# Mutations in a nanobody designed against a Bacillaceae sulfurtransferase

Target, a sulfurtransferase from Bacillaceae: MASKVAPNEVKERRDQAETEIIDVRTQDEVEEGMIPNAHHIPLDQVEEKIDQLDKDTEYITVCGSGKRADKAADLLNDRGYQAKTMEGGMQAWDGKVTK

Starting nanobody (VHH), numbered sequentially along the chain: QVQLVESGGGLVQAGGSLRLSCAASGSISNIRYEGWYRQAPGKQRELVATINSGGSLEYADSVKGRFTISRDNAKNTVYLQMNSLKPEDTAVYYCRHEDYDLMPGASYWGQGTQVTVSS

Predicted starting complex, target first:
């Protein structure tokens, strides 16, 4: 089970150059808004793209409630990346979103 | 390949202003976002301001109301207007450019330009 990060901490961490947010929701879901500067990689594409990710970066995975993001973070951690999940997903996010 | 060249840094007294420029060249397409980061001595490189492909802006809380990011698409140049500068703004400022084709954690970076704010 991947470690969790609260949304308020995600707001602080995303400002670090070595931290990236991966939104694993579907295309239709992200069209309603994403955390600014997040990368969209739908959950079903994570495994095929995983070897292309930078190993020196900390990743924070997000989805609607957290379940898909946990799965994505587990995949990344199993491959030696550093990944955590935003607790509560976008349902708990009260920050700015962009389309 | 994208190349980034920063300019406009220098020494300025507190309360002063500087305008940084980041000229991008090469194969510029599918821009996801561009921005400015800074690294003070002994600190990690951190976000200052970003502008995405749709024109949405993000600023670090420490610079809101003092710094303005903008983009001139015709010149492929991103600017950072820095007003009301403080000694704590002293850092090397880096331009960042990311295309949609790049994976998370991979970006183009400039060489950095030093900004020094004296009291």
């Amino acid at each position: 089970m991947a470690s969790k990060v609260a949304p308020n901490e995600v707001k602080e961490r995303r400002d670090q150059a070595e931290t990236e947010i991966i939104d694993v929701r579907t295309q239709d879901e992200v069209e309603e808004g994403m955390i600014p500067n997040a990368h969209h990689i739908p959950l079903d594409q994570v495994e095929e793209k995983i070897d292309q990710l930078d190993k020196d970066t900390e990743y924070i995975t997000v989805c609607g409630s957290g379940k898909r993001a946990d799965k994505a973070a587990d995949l990344l951690n199993d491959r030696g990346y550093q990944a955590k999940t935003m607790e509560g997903g976008m349902q708990a996010w009260d920050g700015k979103v962009t389309k | 390949q994208v190349q980034l060249v920063e300019s406009g840094g220098g020494l300025v007294q507190a309360g002063g202003s500087l305008r940084l420029s980041c000229a991008a060249s090469g194969s510029i397409s599918n821009i996801r976002y561009e921005g400015w980061y800074r690294q003070a001595p002994g600190k990690q490189r951190e976000l200052v301001a970003t502008i995405n492909s749709g024109g949405s802006l993000e600023y670090a809380d420490s610079v809101k109301g003092r710094f303005t990011i903008s983009r001139d698409n015709a010149k492929n140049t991103v600017y950072l207007q820095m007003n009301s500068l403080k000694p704590e703004d002293t850092a090397v400022y880096y331009c960042r450019h990311e295309d949609y084709d790049l994976m998370p954690g991979a970006s183009y970076w400039g060489q950095g330009t030093q900004v020094t704010v004296s009291s």

Nothing here rests on a binding measurement; every structure and outcome is a prediction.

## p.Gly105Thr

The first mutant replaced Gly105 in CDR3, which only grazed target residues Glu20, Asp54, Thr57 and Tyr59. It was inferior by the score to the starting design, which remained the incumbent. The model could not place the mutant reliably. A β-branched side chain may have crowded the site or restricted a backbone that needed glycine's freedom.

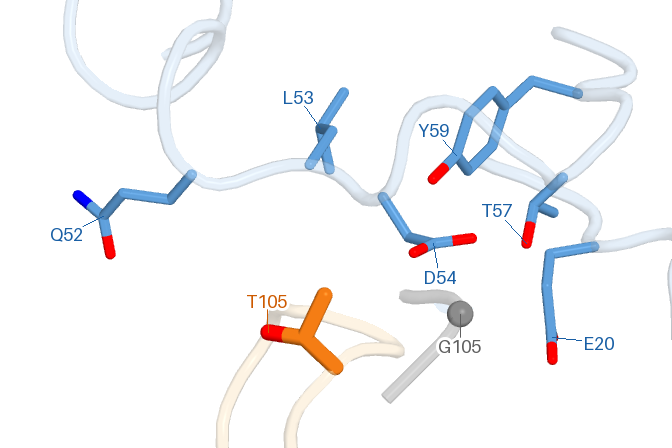
p.Gly105Thr laid onto the incumbent's pose near target Glu20, Asp54, Thr57 and Tyr59, with the old side chain in gray, the new in orange and target residues in blue. Throughout, dashed lines are the polar contacts of just the one model drawn; the discussion ignores those that don't recur across predictions.

## p.Arg96Ser

Arg96, also in CDR3, formed a salt bridge with Glu20 on a target strand. With serine in its place, predicted affinity decreased, and the mutation was dropped. No dependable binding mode emerged. Serine is short and neutral, so loss of the ion pair was a likely cause.

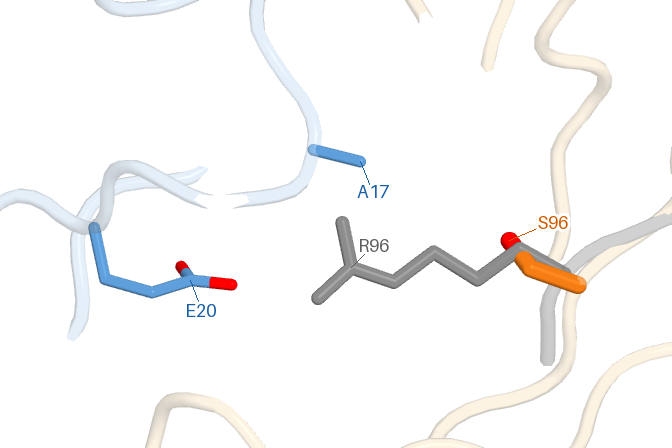
p.Arg96Ser beside target Ala17 and Glu20.

## p.Arg96Tyr

Tyrosine was next substituted for the arginine that paired with target Glu20. This mutant was less likely to bind, by the model, and was set aside. Its position on the target was uncertain. Bulk and a hydroxyl group apparently could not stand in for the charged guanidinium group.

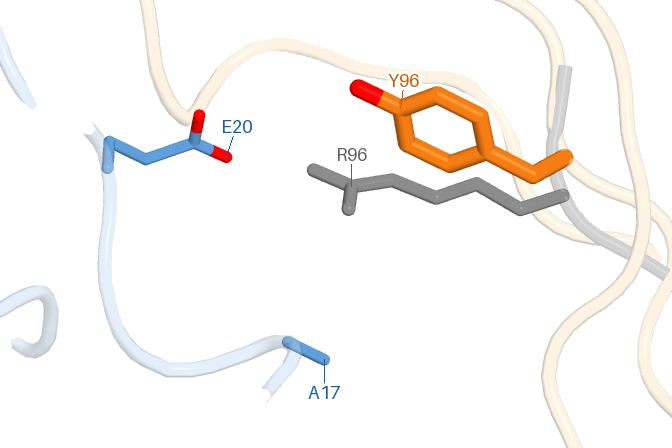
p.Arg96Tyr with target Ala17 and Glu20.

## p.Thr50Ser

In CDR2, Thr50 hydrogen-bonded to Asn37 in a target loop. Changing it to serine, which lacks threonine's methyl group, left predicted affinity essentially unchanged, and the incumbent stood. Ser50 made only marginal contact with Asn37, suggesting that neither the methyl group nor the hydrogen bond contributed much.

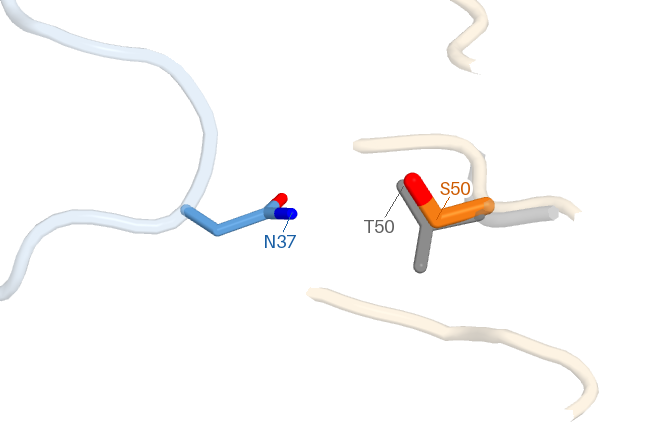
p.Thr50Ser next to target Asn37.

## p.Tyr33Phe

Tyr33 in CDR1 rested against target Asn37, and mutation to phenylalanine removed its hydroxyl. The mutant was superior by the score and became the incumbent. Phe33 lay against Asn37 just as tyrosine had. The ring seemed sufficient for that contact, but the contacts did not explain the gain.

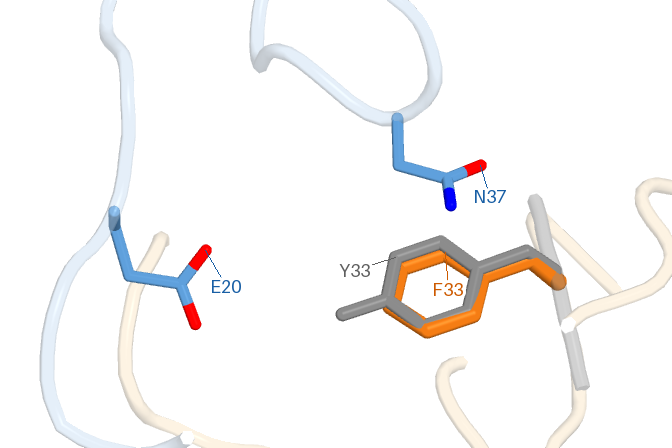
p.Tyr33Phe with target Glu20 and Asn37.

## p.Ser56Thr

Ser56 in CDR2, which brushed target Lys96 and Thr98, was changed to threonine. Predicted affinity increased, and the mutation was carried forward alongside Phe33.

Thr56 nestled against target Pro36, Lys96 and Thr98 and hydrogen-bonded to Thr98. Binder Asn52 also gained a hydrogen bond to Thr98, while binder Arg32 lost its bonds to the backbone of target Asn37 and Ala38. The added methyl group probably filled space between the target's loops and steadied the hydroxyl for bonding.

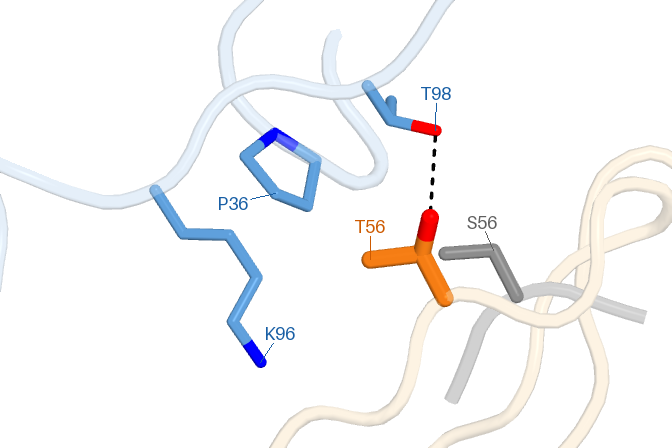
p.Ser56Thr among target Pro36, Lys96 and Thr98.

## p.Phe33Tyr

With Thr56 in place, the binder's Phe33, still lying against target Asn37, was returned to tyrosine. The reversion was expected to enhance affinity and was adopted, leaving Thr56 as the incumbent's only difference from the start.

Again the ring contacted Asn37, and no new interaction accounted for the result. Since the exchange had been favored in both directions, either Thr56 had altered the preference or the comparisons reflected variability in the predictions.

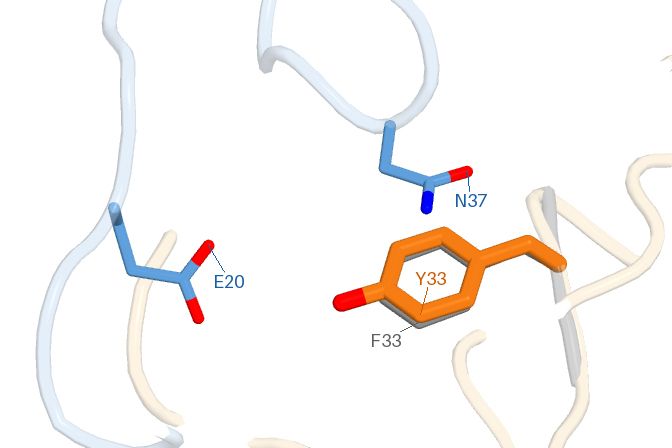
p.Phe33Tyr with target Glu20 and Asn37.

## p.Arg96Lys

This mutation exchanged the binder's Arg96, the salt-bridge partner of target Glu20, for another cation. Predicted affinity decreased sharply, so arginine stayed.

The lysine still paired with Glu20, and binder Arg32 regained a bond to the backbone of target Asn37. However, binder Asn52 lost its hydrogen bond to target Thr98, and Thr56 no longer fitted against that residue. Charge alone was evidently insufficient; arginine's reach and planar head may have set the orientation of the whole nanobody.

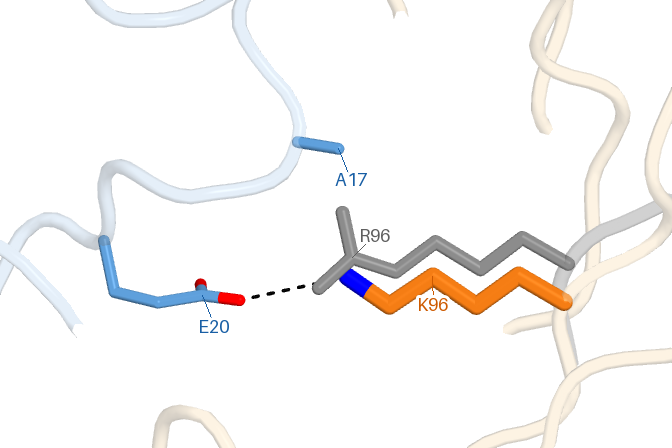
p.Arg96Lys near target Ala17 and Glu20.

## p.Glu98Asn

The binder's Glu98 in CDR3 lay against target His39 and hydrogen-bonded to it, close to the like charge of target Glu20. The asparagine mutant was more likely to bind, by the model, and took over as the incumbent, carrying both Thr56 and Asn98.

Asn98 scarcely reached His39, and binder Pro104 lost its packing against Glu20. Relief of repulsion between the two carboxylates probably outweighed these lost contacts.

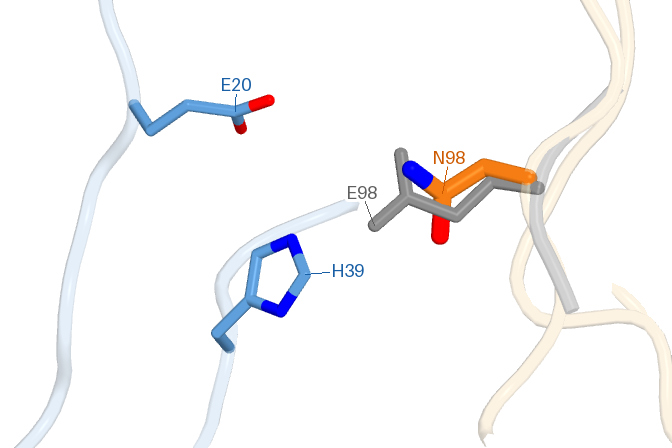
p.Glu98Asn with target Glu20 and His39.

## p.Pro104Glu

Pro104 in CDR3 sat among target Ile22, His39, Ile41, Leu53 and Tyr59, and its backbone hydrogen-bonded to Tyr59. Glutamate here was expected to reduce affinity greatly and was rejected. The model found no convincing arrangement for the complex. The mutation presumably forced a charge into a largely hydrophobic patch while removing the ring that stiffened the loop.

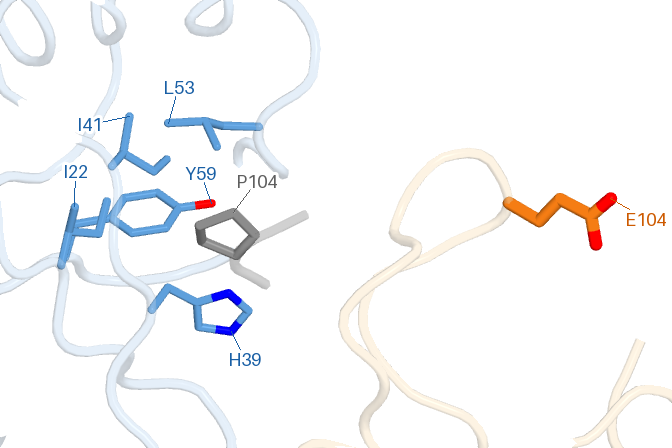
p.Pro104Glu superimposed on the incumbent's pose, with target Ile22, His39, Ile41, Leu53 and Tyr59.

## p.Arg96Pro

Proline was introduced at binder position 96, where arginine bridged to target Glu20. The mutant was far inferior by the score and went no further. It could not be positioned with any certainty. Besides abolishing the ion pair, proline removes a backbone hydrogen-bond donor, which may have distorted the base of CDR3.

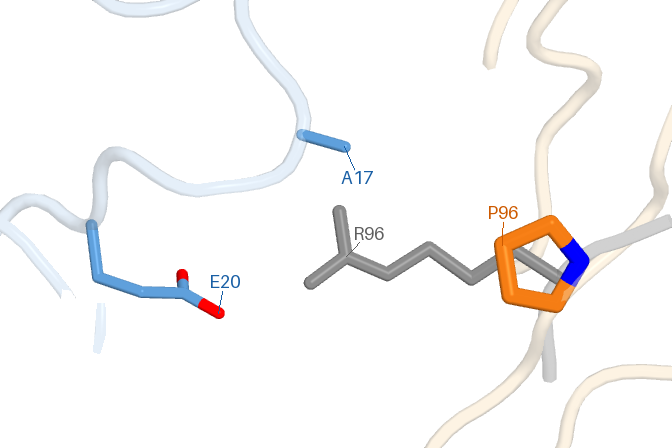
p.Arg96Pro superimposed on the incumbent's pose, near target Ala17 and Glu20.

## p.Met103Arg

Met103 in CDR3 lay across target Lys49, Gln52 and Leu53. On mutation to arginine, predicted affinity decreased steeply, and the incumbent was retained.

Arg103 kept contact with Gln52, hydrogen-bonded to its backbone and formed a salt bridge with target Asp54. It gave up Lys49 and Leu53, however, and the neighboring Pro104 lost its packing against target Ile22 and Tyr59. The new polar bonds seemed poor compensation for the lost nonpolar fit.

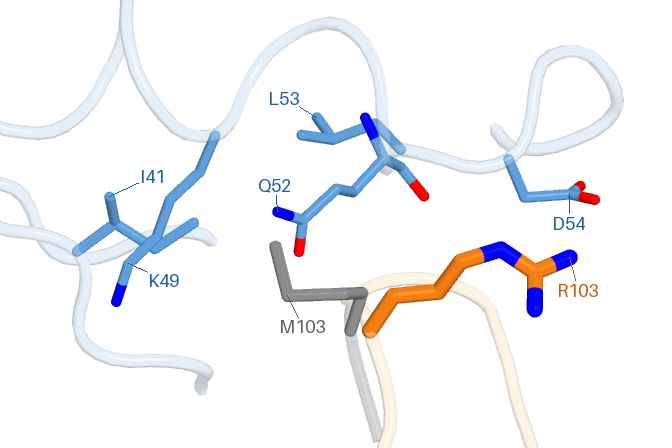
p.Met103Arg with target Lys49, Gln52, Leu53 and Asp54.

## p.Thr50Phe

Phenylalanine replaced the binder's Thr50, which hydrogen-bonded to target Asn37. By the model, this mutant was much less likely to bind, and it was discarded.

The ring pressed against target Pro36 and Asn37. Binder Glu58 lost its contact with Pro36 and its salt bridge to target Lys96, now simply resting against that lysine, and Thr56 lost its packing against target Thr98. Since serine had been tolerated, bulk that disturbed CDR2 was a likelier cause than the missing hydrogen bond.

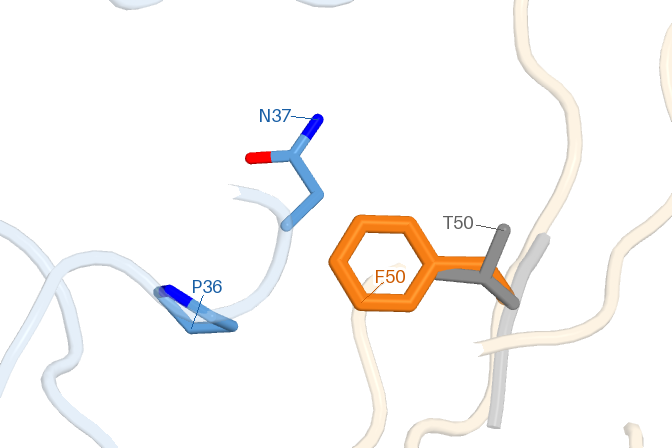
p.Thr50Phe beside target Pro36 and Asn37.

## p.Tyr33Thr

The binder's Tyr33, whose ring met target Asn37, was shortened to threonine. A large decrease in predicted affinity followed, and tyrosine was kept. The mutant had no well-defined placement. As both phenylalanine and tyrosine had served here, the broad aromatic surface was probably what mattered, and a small hydroxyl-bearing residue could not supply it.

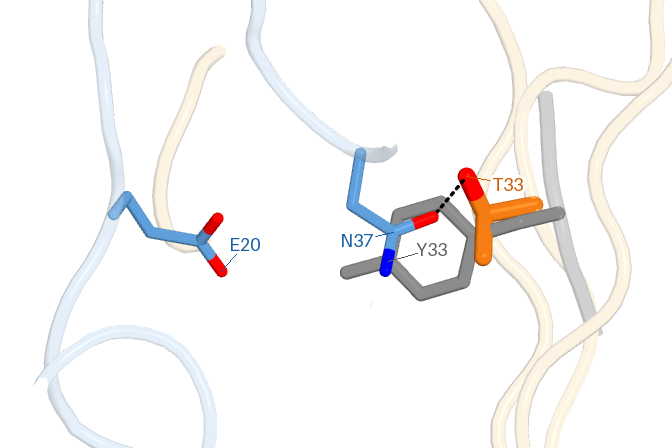
p.Tyr33Thr with target Glu20 and Asn37.

## p.Met103Phe

This mutant put an aromatic ring in place of the methionine that spanned target Lys49, Gln52 and Leu53. It was expected to reduce affinity substantially and was not adopted. Of those three residues, Phe103 retained only Gln52. Hydrophobicity alone appeared inadequate, perhaps because a rigid ring could not follow the surface as methionine's flexible chain did.

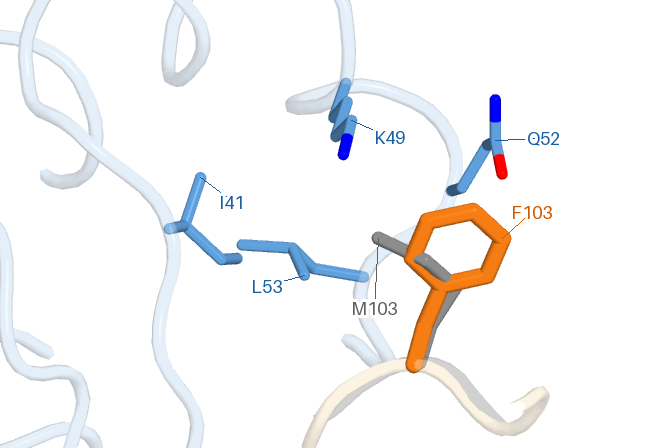
p.Met103Phe near target Ile41, Lys49, Gln52 and Leu53.

## p.Arg32Lys

Arg32 in CDR1 both leaned on target His39 and hydrogen-bonded to it. Its lysine counterpart was inferior by the score, leaving the incumbent in place. Lys32 kept a hydrogen bond to His39 and added one to the backbone of target Ala38, but the packing against His39 disappeared, as did that of binder Thr56 against target Pro36. A flat guanidinium group may have suited the imidazole ring better than an amine did.

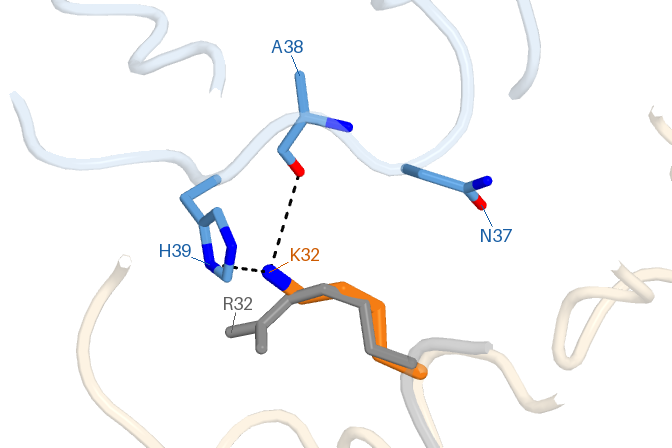
p.Arg32Lys with target Asn37, Ala38 and His39.

## p.Met103Gly

Mutation to glycine removed the binder side chain that covered target Lys49, Gln52 and Leu53. The result was far less likely to bind, by the model, and Met103 remained. Gly103 made only glancing contact with target His39 and Gln52. The deletion likely left nonpolar surface uncovered and may also have loosened CDR3.

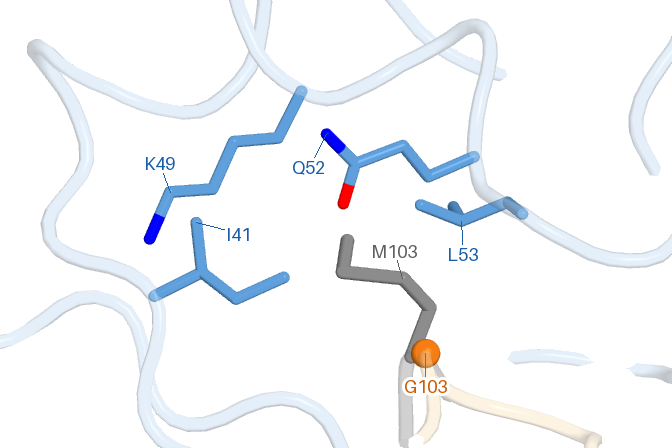
p.Met103Gly near target Ile41, Lys49, Gln52 and Leu53.

## p.Met103His

Histidine was substituted for Met103 at its contact with target Lys49, Gln52 and Leu53. Predicted affinity decreased markedly, and the incumbent was unchanged.

His103 lay against Gln52 and hydrogen-bonded to its backbone, and binder Tyr33 gained a bond to target Glu20. As with arginine, though, Lys49 and Leu53 were relinquished and Pro104 lost its fit against target Ile22 and Tyr59. All four replacements had lost Lys49 and Leu53, which suggested that these contacts underlay the preference for methionine.

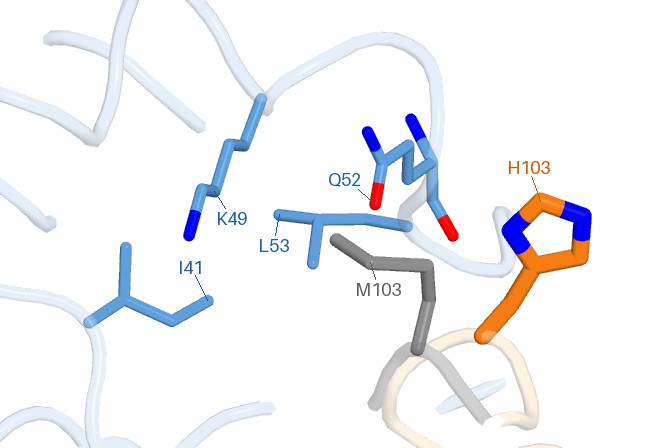
p.Met103His with target Ile41, Lys49, Gln52 and Leu53.

## The resulting design

The best design carried p.Ser56Thr and p.Glu98Asn and was far superior by the score to the starting nanobody.

Its sequence: QVQLVESGGGLVQAGGSLRLSCAASGSISNIRYEGWYRQAPGKQRELVATINSGGTLEYADSVKGRFTISRDNAKNTVYLQMNSLKPEDTAVYYCRHNDYDLMPGASYWGQGTQVTVSS

Its interface was modelled with confidence. Compared with the start, it also showed a salt bridge from binder Glu58 to target Arg14 and a backbone hydrogen bond from binder Gly105 to target Glu20.

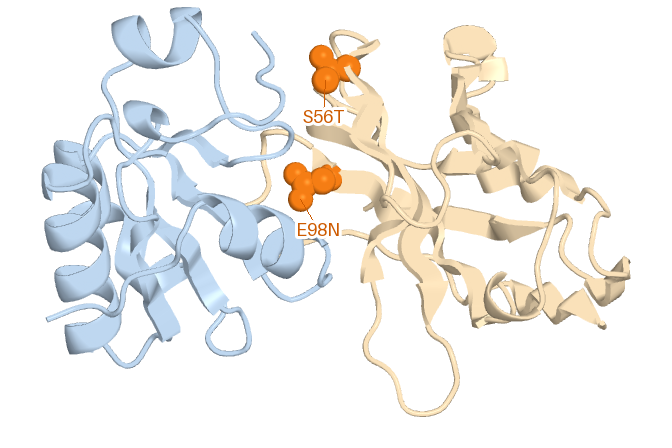
The final complex, with the target in pale blue, the binder in pale orange and the side chains that differ from the start as orange spheres.

## What the predictions favored for this target

In CDR3, the predictions favored proline at 104 for the target's hydrophobic patch around Ile22, Ile41, Leu53 and Tyr59, flanked by flexible, nonpolar methionine at 103 and glycine at 105. Target Glu20 called for arginine at binder position 96, where even lysine fell short, and for neutral asparagine over glutamate at 98.

In CDR1, they favored arginine at 32 against target His39 and an aromatic ring at 33 against Asn37. In CDR2, position 50 suited a small residue, and threonine at 56 supplied both packing and a hydrogen bond at target Thr98. Other contacts were never tested by mutation: binder Asn52, Leu57 and Glu58 in CDR2, and framework residues Tyr37, Arg45, Leu47 and Trp109 at target Asp15 and Ala17.

The features to avoid, by these predictions, were negative charge near target Glu20 or in the hydrophobic patch, bulk at binder position 50, loss of the ring at 33, and new polar bonds at 103 bought at the expense of nonpolar packing.